Target, an isochorismatase family protein from Oscillibacter: MTKPFRNTLLIVDVQKEFLTDTTRDRVPEIQKLLETGRYDYCILTYYKNTPQTPLYNRLHCYSGLDACSDSLLIHPPVGLLTVIEEKTTYALPHQDLSRLVGQCSHIDLVGFDTDACVLASAIALFDEGYDFDVLGEYCASTNGRDYHEAGMKIINRVLARQLEPECQGSGPAFTPTR

Starting design, a 68-residue minibinder: MEVYNNVRPKEPITEEEFEELKKEAEKGLGIPPEFILLLNLEPKPVGVVRDPKTGKITEIHFKFVPKQ

Here is the predicted structure of the unmutated complex.
């Protein structure tokens, strides 16, 4: 089995509408990460708020109504295959996610917000059986450091690899690291 | 969905060389054939960057769009 993309960076919602005093310092770090030359495929998502989204009509958040690809703050280097994908949901819908990452051997996940879109995207990757890591040092939350840390606690507990799955025997399953 | 794979030639190129590069881009610019076929894509040159002193092309922006 050899999927053609060896190492993919999925950058979630690093866009001007989500710049705060708790997120802005991650932008240059994510840019440096991308420029290391480690990745052969890059996916940038941005959140588009509309009156039909739950962000608008359930949470009464009105930022990002005019978001577009120009909202993105990360600029991939020349020669790197790049996809830009608009979404109106926390995670990409299943079919859209599969279309974009189905050929990826490994996915590093970074971006905003650790406790919302990043968490949702990590669960979506987990549910689809993709090989991925959430790089917490390249994530942040507009809700602040405490919510970022809460997001990472959940991600690490729920999604962390176990040394070995519970086998045919009756031993207890390992608890994910917190 | 917007799919990009931009190119920076080793040396700035002329318009004739750019026409040759466009023909090579139809081979997929090194993008895995599985990805191209899955998304049914073809390359479209959508912009160039030029050396302001010579006018030669230093960077080509390719957008891959669904065929049709």
């Amino acid at each position: 089995m050899t999927k053609p993309f060896r190492n993919t960076l999925l950058i979630v919602d690093v866009q001007k509408e989500f710049l705060t005093d708790t997120t802005r310092d991650r932008v240059p770090e994510i840019q440096k990460l991308l420029e290391t030359g480690r990745y052969d495929y890059c996916i940038l998502t941005y959140y588009k708020n509309t009156p039909q989204t739950p962000l608008y009509n359930r949470l009464h958040c009105y930022s990002g109504l005019d978001a577009c690809s120009d909202s993105l703050l990360i600029h991939p280097p020349v020669g790197l295959l790049t996809v830009i994908e608009e979404k109106t949901t926390y995670a990409l819908p299943h079919q859209d996610l599969s279309r974009l990452v189905g050929q990826c051997s490994h996915i590093d996940l970074v971006g905003f917000d650790t406790d919302a879109c990043v968490l949702a995207s990590a669960i979506a990757l987990f549910d689809e059986g993709y090989d991925f890591d959430v790089l917490g040092e390249y994530c942040a939350s507009t809700n602040g450091r405490d919510y970022h840390e809460a997001g990472m606690k959940i991600i690490n507990r729920v999604l962390a690899r176990q040394l070995e799955p519970e086998c045919q025997g009756s031993g207890p399953a390992f608890t994910p690291t917190r | 969905m917007e799919v990009y794979n931009n190119v920076r030639p080793k040396e700035p190129i002329t318009e004739e060389e750019f026409e040759e590069l466009k023909k090579e881009a139809e081979k997929g610019l090194g993008i895995p054939p599985e990805f191209i076929l899955l998304l049914n894509l073809e390359p479209k040159p959508v912009g160039v960057v030029r050396d302001p002193k010579t006018g030669k092309i230093t960077e080509i922006h390719f957008k891959f769009v669904p065929k049709q």

The binder meets the target in two main places. Its first strand pairs, backbone to backbone, with the target strand carrying T82, V83 and I84, and the loop that follows lies against target V78 and G79. Its second helix and the loop leading into it cover a largely hydrophobic patch of target P4, F5, Y41 and L81, reaching as far as R99 on a target helix. All structures and binding effects described here come from computation rather than measurement.

## Step 1: N6->M

Binder N6, just past the first strand, rests on target V78 and makes a backbone hydrogen bond with G79. Predicted binding by the N6->M variant trails far behind that of the starting design, which remains the running best. The variant has no reliable bound pose. Methionine keeps the same backbone atoms, so asparagine may matter for shaping the loop that presents them.

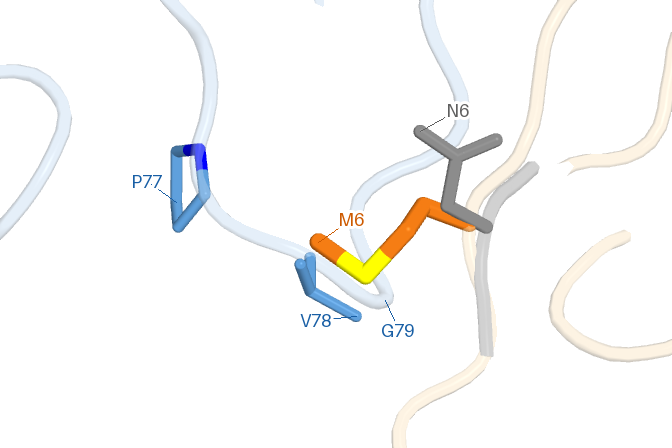
N6->M overlaid on the earlier design's pose near target P77, V78 and G79, with the old side chain gray, the new one orange and target residues blue. Throughout, dashed lines are the polar contacts of just the one model drawn; the discussion ignores those that don't recur across predictions.

## Step 2: E34->Y

Binder E34, in the second helix, only grazes target P4 and Q103. In comparison to the running best, the binder carrying E34->Y shows a large loss of predicted affinity, and the mutation is dropped. The complex cannot be modelled with confidence. Such light contacts explain little, though a bulky ring may crowd the rim of the patch.

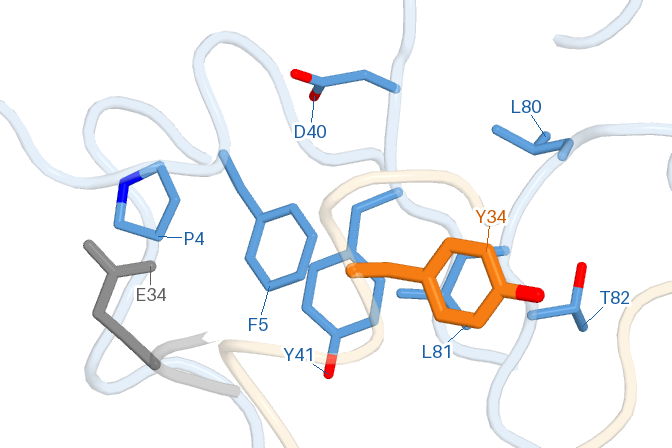
E34->Y overlaid on the earlier design's pose, with target residues including P4, F5, Y41 and L81.

## Step 3: F64->Y

Binder F64 lies in the third strand and has no lasting contact with the target. In the F64->Y variant, the binder's modelled hold on the target is stronger, and this becomes the running best. The tyrosine also stays clear of the target, and the only change is that binder N5 no longer rests on target L81. The contacts do not explain the gain; the added hydroxyl may act through the binder's own fold.

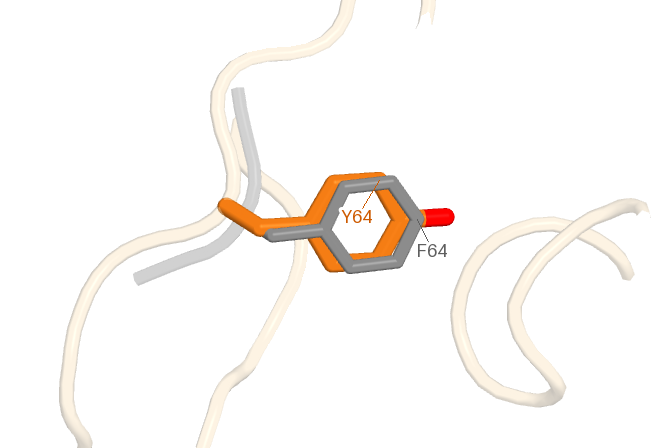
F64->Y, with no target residue near enough to draw.

## Step 4: Q68->D

Binder Q68 ends the chain and makes no regular contact with the target. Q68->D is likely neutral for binding relative to the running best, and is not kept. Aspartate is just as detached, so the extra negative charge probably sits harmlessly in solvent.

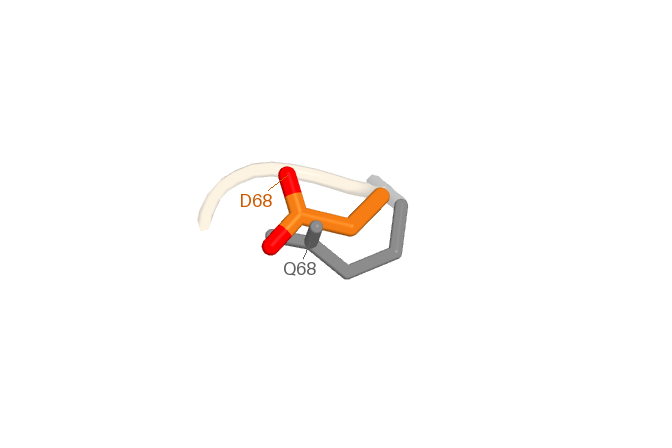
Q68->D, with no target residue in range.

## Step 5: V3->Y

Binder V3, in the first strand, packs against target V83. On the prediction, I'd call V3->Y a loser for binding by a wide margin, so valine stays. No dependable pose emerges. Valine is compact and favors strands, and a much larger ring may not fit while the two backbones stay paired.

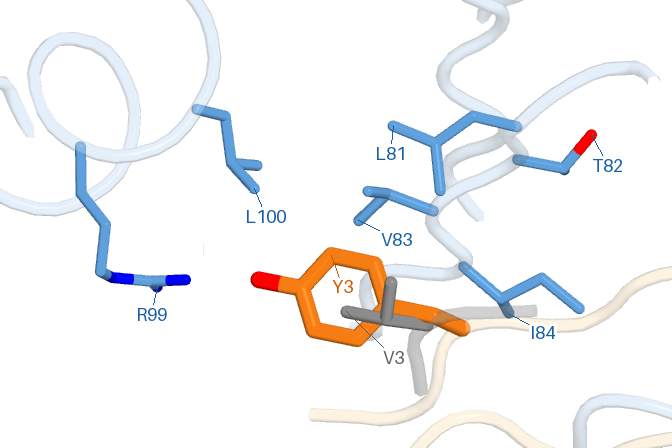
V3->Y beside target L81 through I84, R99 and L100.

## Step 6: L39->G

Binder L39, in the second helix, leans on target R99. The model suggests that L39->G leaves affinity far lower than before, and the running best stands. The binder's placement becomes uncertain. Glycine removes the side chain that covered the arginine and also tends to loosen helices, and either could contribute.

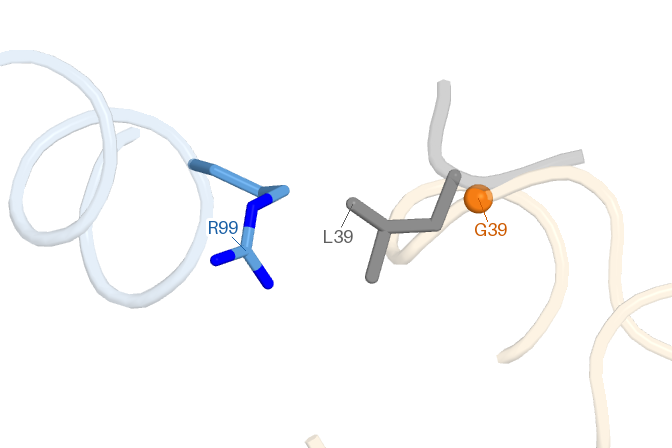
L39->G next to target R99.

## Step 7: F35->M

Binder F35 sits in the middle of the hydrophobic patch, touching target F5, Y41 and L81. Computed binding by the F35->M variant falls well short of the running best, so it is set aside. No trustworthy pose is found. Methionine is hydrophobic but thin and flexible, and probably cannot replace a flat ring that spans three target side chains.

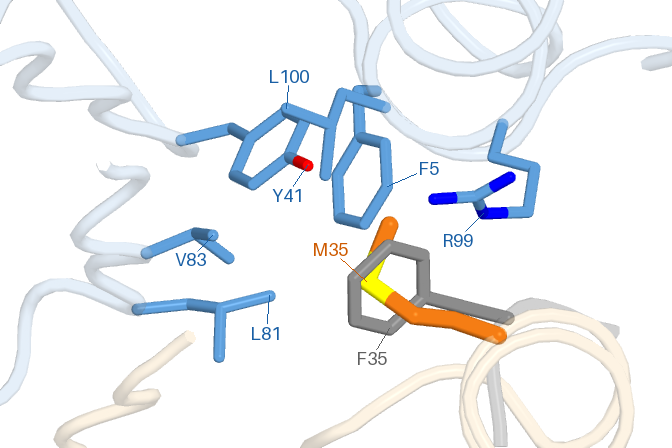
F35->M among target F5, Y41, L81, V83, R99 and L100.

## Step 8: F35->D

The same binder phenylalanine, set against target F5, Y41 and L81, now becomes aspartate. Against the running best, the F35->D binder shows a steep drop in expected affinity and is not kept.

D35 holds no steady contact, and binder I31 and P32 lose their packing on target L81, P4 and F5. Instead, binder N5 touches target L81, I36 touches Q103 and L37 touches F5. The helix appears to shift, plausibly because a short, charged side chain is costly to bury here, and the new contacts do not compensate.

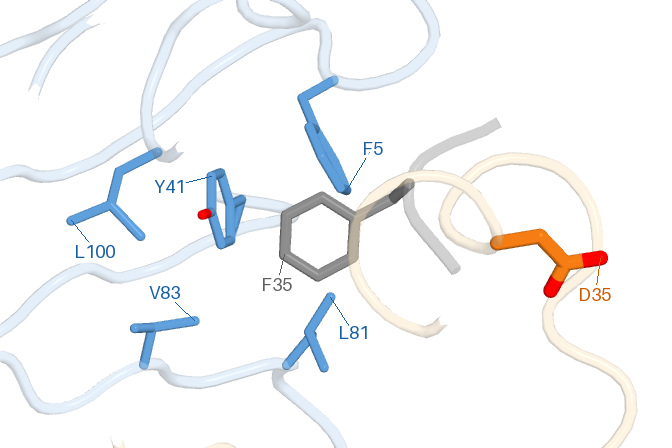
F35->D with target F5, Y41, L81, V83 and L100.

## Step 9: F35->L

Leucine takes the place of the binder ring that contacts target F5, Y41 and L81. In the F35->L variant, the predicted hold on the target is much weaker, and phenylalanine stays. The model cannot settle on a bound arrangement. Taken with methionine and aspartate, this suggests that the patch needs the breadth of an aromatic ring as well as hydrophobicity.

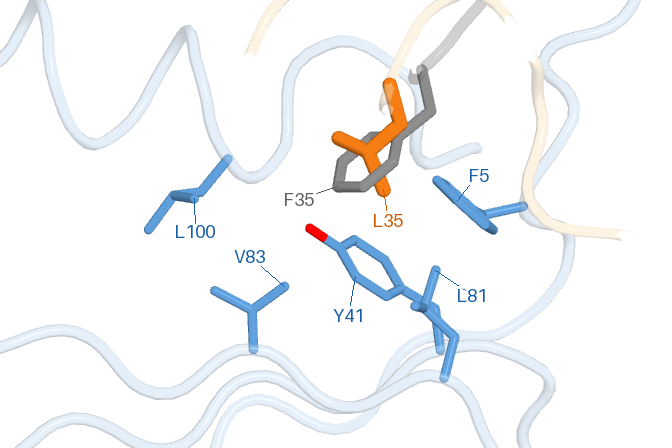
F35->L facing target F5, Y41, L81, V83 and L100.

## Step 10: L38->Q

Binder L38, in the second helix, just brushes target R99 and Q103. The calculation marks L38->Q as likely beneficial for binding, and it joins Y64 in the running best. Q38 forms a hydrogen bond with target Q103. This edge of the site is polar, so an amide that can donate and accept hydrogen bonds probably suits it better than a leucine with little to pack against.

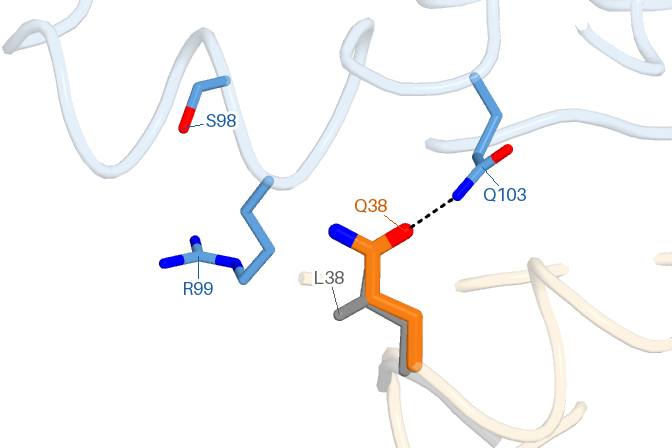
L38->Q near target S98, R99 and Q103.

## Step 11: L39->F

Binder L39, which rests on target R99, is exchanged for an aromatic residue. Going by the model, I'd call L39->F a winner for binding, and it is carried forward with Q38 and Y64.

F39 still lies against R99, and contacts change around it. Binder E2 gains a hydrogen bond to target S69, and Q38 gains one to the backbone of R99. Binder F35 now reaches target V83, while V3 loses touch with it. A ring offers the long arginine side chain a broader surface than leucine does, where glycine offered none, and it may seat the whole binder a little differently.

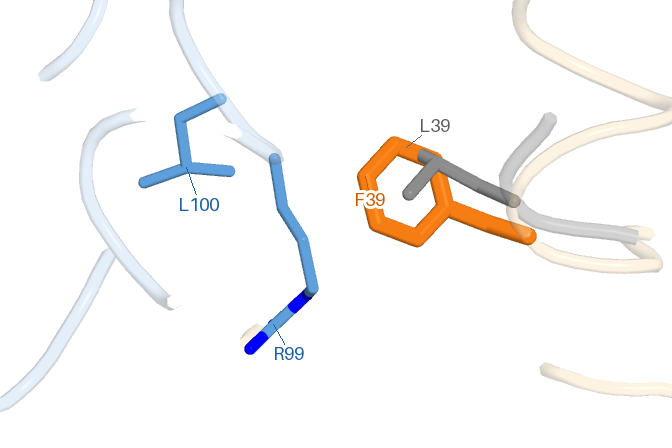
L39->F beside target R99 and L100.

## Step 12: V7->L

Binder V7, in the loop after the first strand, makes only glancing contact with target V78. The model puts affinity lower with V7->L than before, so valine is retained. Leucine gets no better purchase on V78, and two hydrogen bonds disappear elsewhere: binder E2 to target S69, and binder Q38 to target Q103. The altered loop may nudge the binder out of its best alignment.

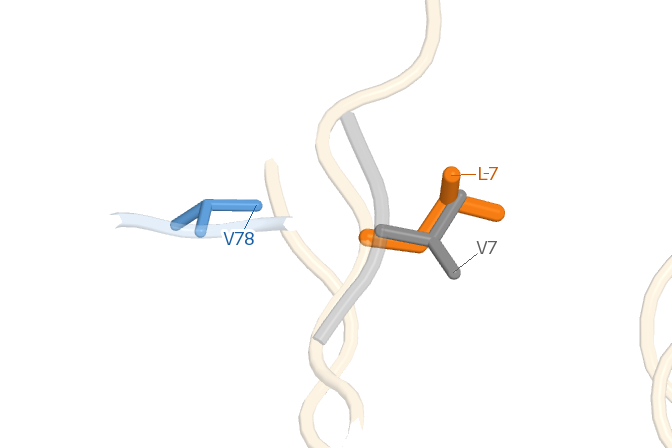
V7->L next to target V78.

## Step 13: R8->E

Binder R8, in the same loop, packs against target V78. Modelled binding by the R8->E variant trails that of the running best, and it is left out. Glutamate still touches V78, so the contacts do not account for the loss. The reversed charge or the shorter side chain could be responsible.

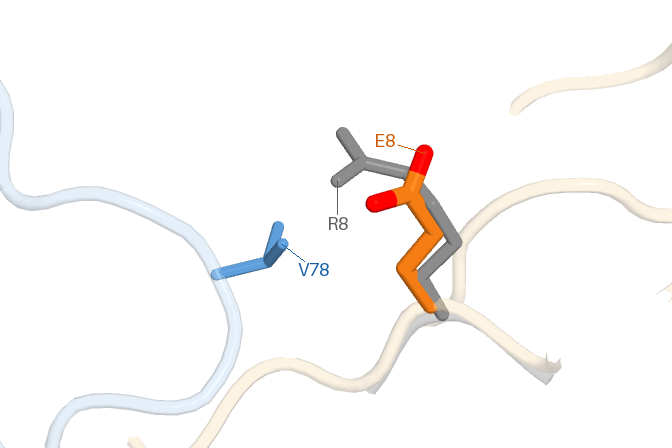
R8->E alongside target V78.

## Step 14: Y4->F

Binder Y4 pairs through its backbone with target T82 and lays its ring on I84. Compared with the running best, the binder carrying Y4->F shows essentially no change in predicted affinity, so tyrosine stays. F4 keeps both contacts and adds target P76, while binder Q38 loses its hydrogen bond to target Q103. The hydroxyl seems dispensable, although a small gain and a small loss may be cancelling.

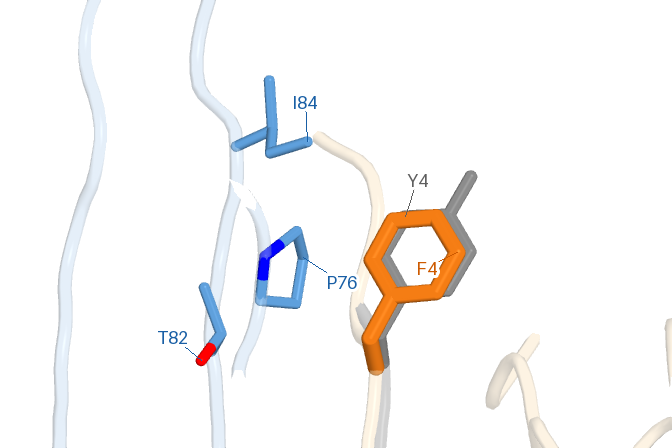
Y4->F with target P76, T82 and I84.

## Step 15: E2->M

Binder E2 hydrogen bonds to target S69 and pairs through its backbone with I84. With E2->M, the computed hold on the target is far weaker, and the mutation is discarded. Methionine keeps the backbone bond and packs on I84, but the bond to S69 is gone. The carboxylate probably secures this end of the strand in a way that extra hydrophobic contact cannot.

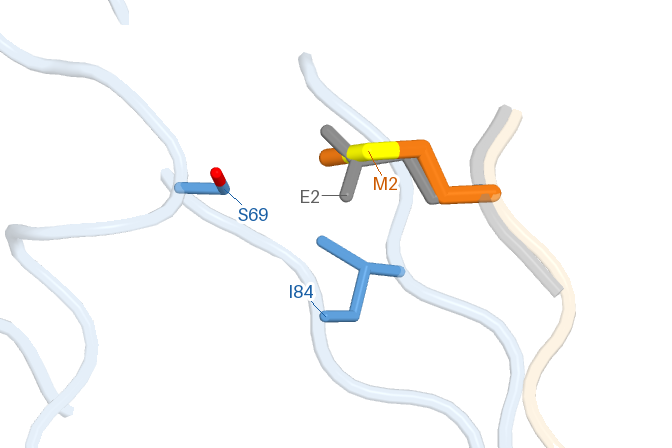
E2->M near target S69 and I84.

## Step 16: E59->R

Binder E59, in the third strand, rests against target V78. E59->R is predicted to be strongly detrimental to binding, and the running best is unchanged. Arginine still reaches V78, but binder F35 loses its contact with target V83, a modest change for so large an effect. Binder R8 and E59 both touch V78, and reversing either charge is unfavorable, so they may help hold each other in place as an oppositely charged pair.

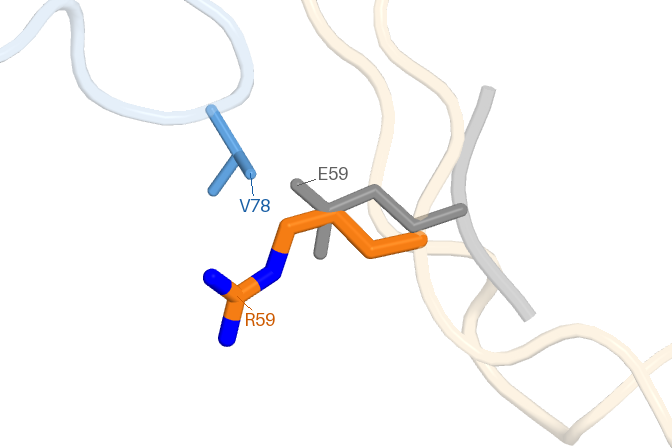
E59->R beside target V78.

## Step 17: F39->D

Binder F39 lies against target R99. From the prediction, I'd call F39->D a heavy loser for binding, and phenylalanine is kept. The variant yields no credible pose. Aspartate could in principle form a salt bridge with arginine, but the glycine, leucine and phenylalanine results also point to this position needing nonpolar bulk.

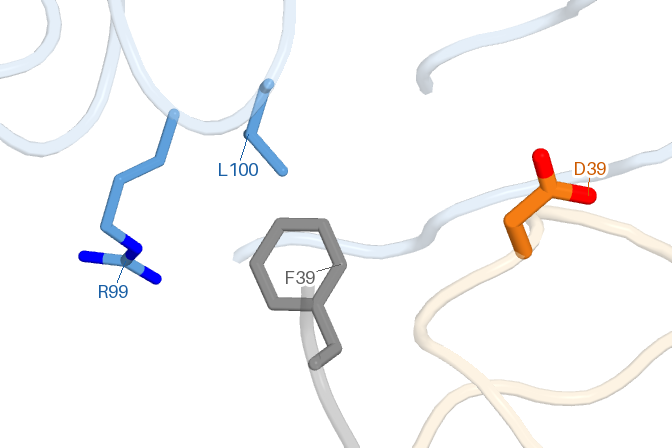
F39->D overlaid on the earlier design's pose near target R99 and L100.

## The overall best

The best design carries L38->Q + L39->F + F64->Y. Its interface is modelled with confidence, and its predicted binding is far better than that of the start.

Final design: MEVYNNVRPKEPITEEEFEELKKEAEKGLGIPPEFILQFNLEPKPVGVVRDPKTGKITEIHFKYVPKQ

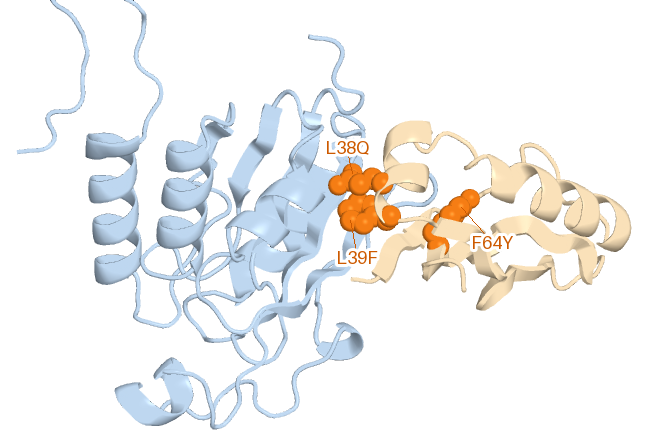
The final complex, with the target pale blue, the binder pale orange and the side chains that differ from the start as orange spheres.

## What this target wants

The predictions favor a binder that pairs a strand with target T82 to I84 and covers the neighboring patch with a helix. On that helix, they favor phenylalanine at binder position 35 against target F5, Y41, L81 and V83, flanked by I31 and P32. They also favor a ring at 39 against target R99 and a polar amide at 38 by R99 and Q103.

Along the binder's strand and loop, the preferred residues are glutamate at 2 for target S69, a compact valine at 3, either tyrosine or phenylalanine at 4, and N6, V7, R8 and E59 around target V78. Tyrosine is favored at binder position 64, for reasons the contacts leave open.

The models argue against non-aromatic residues at binder position 35, glycine or aspartate at 39, tyrosine at 3 or 34, methionine at 2 or 6, leucine at 7, and charge reversals at 8 or 59.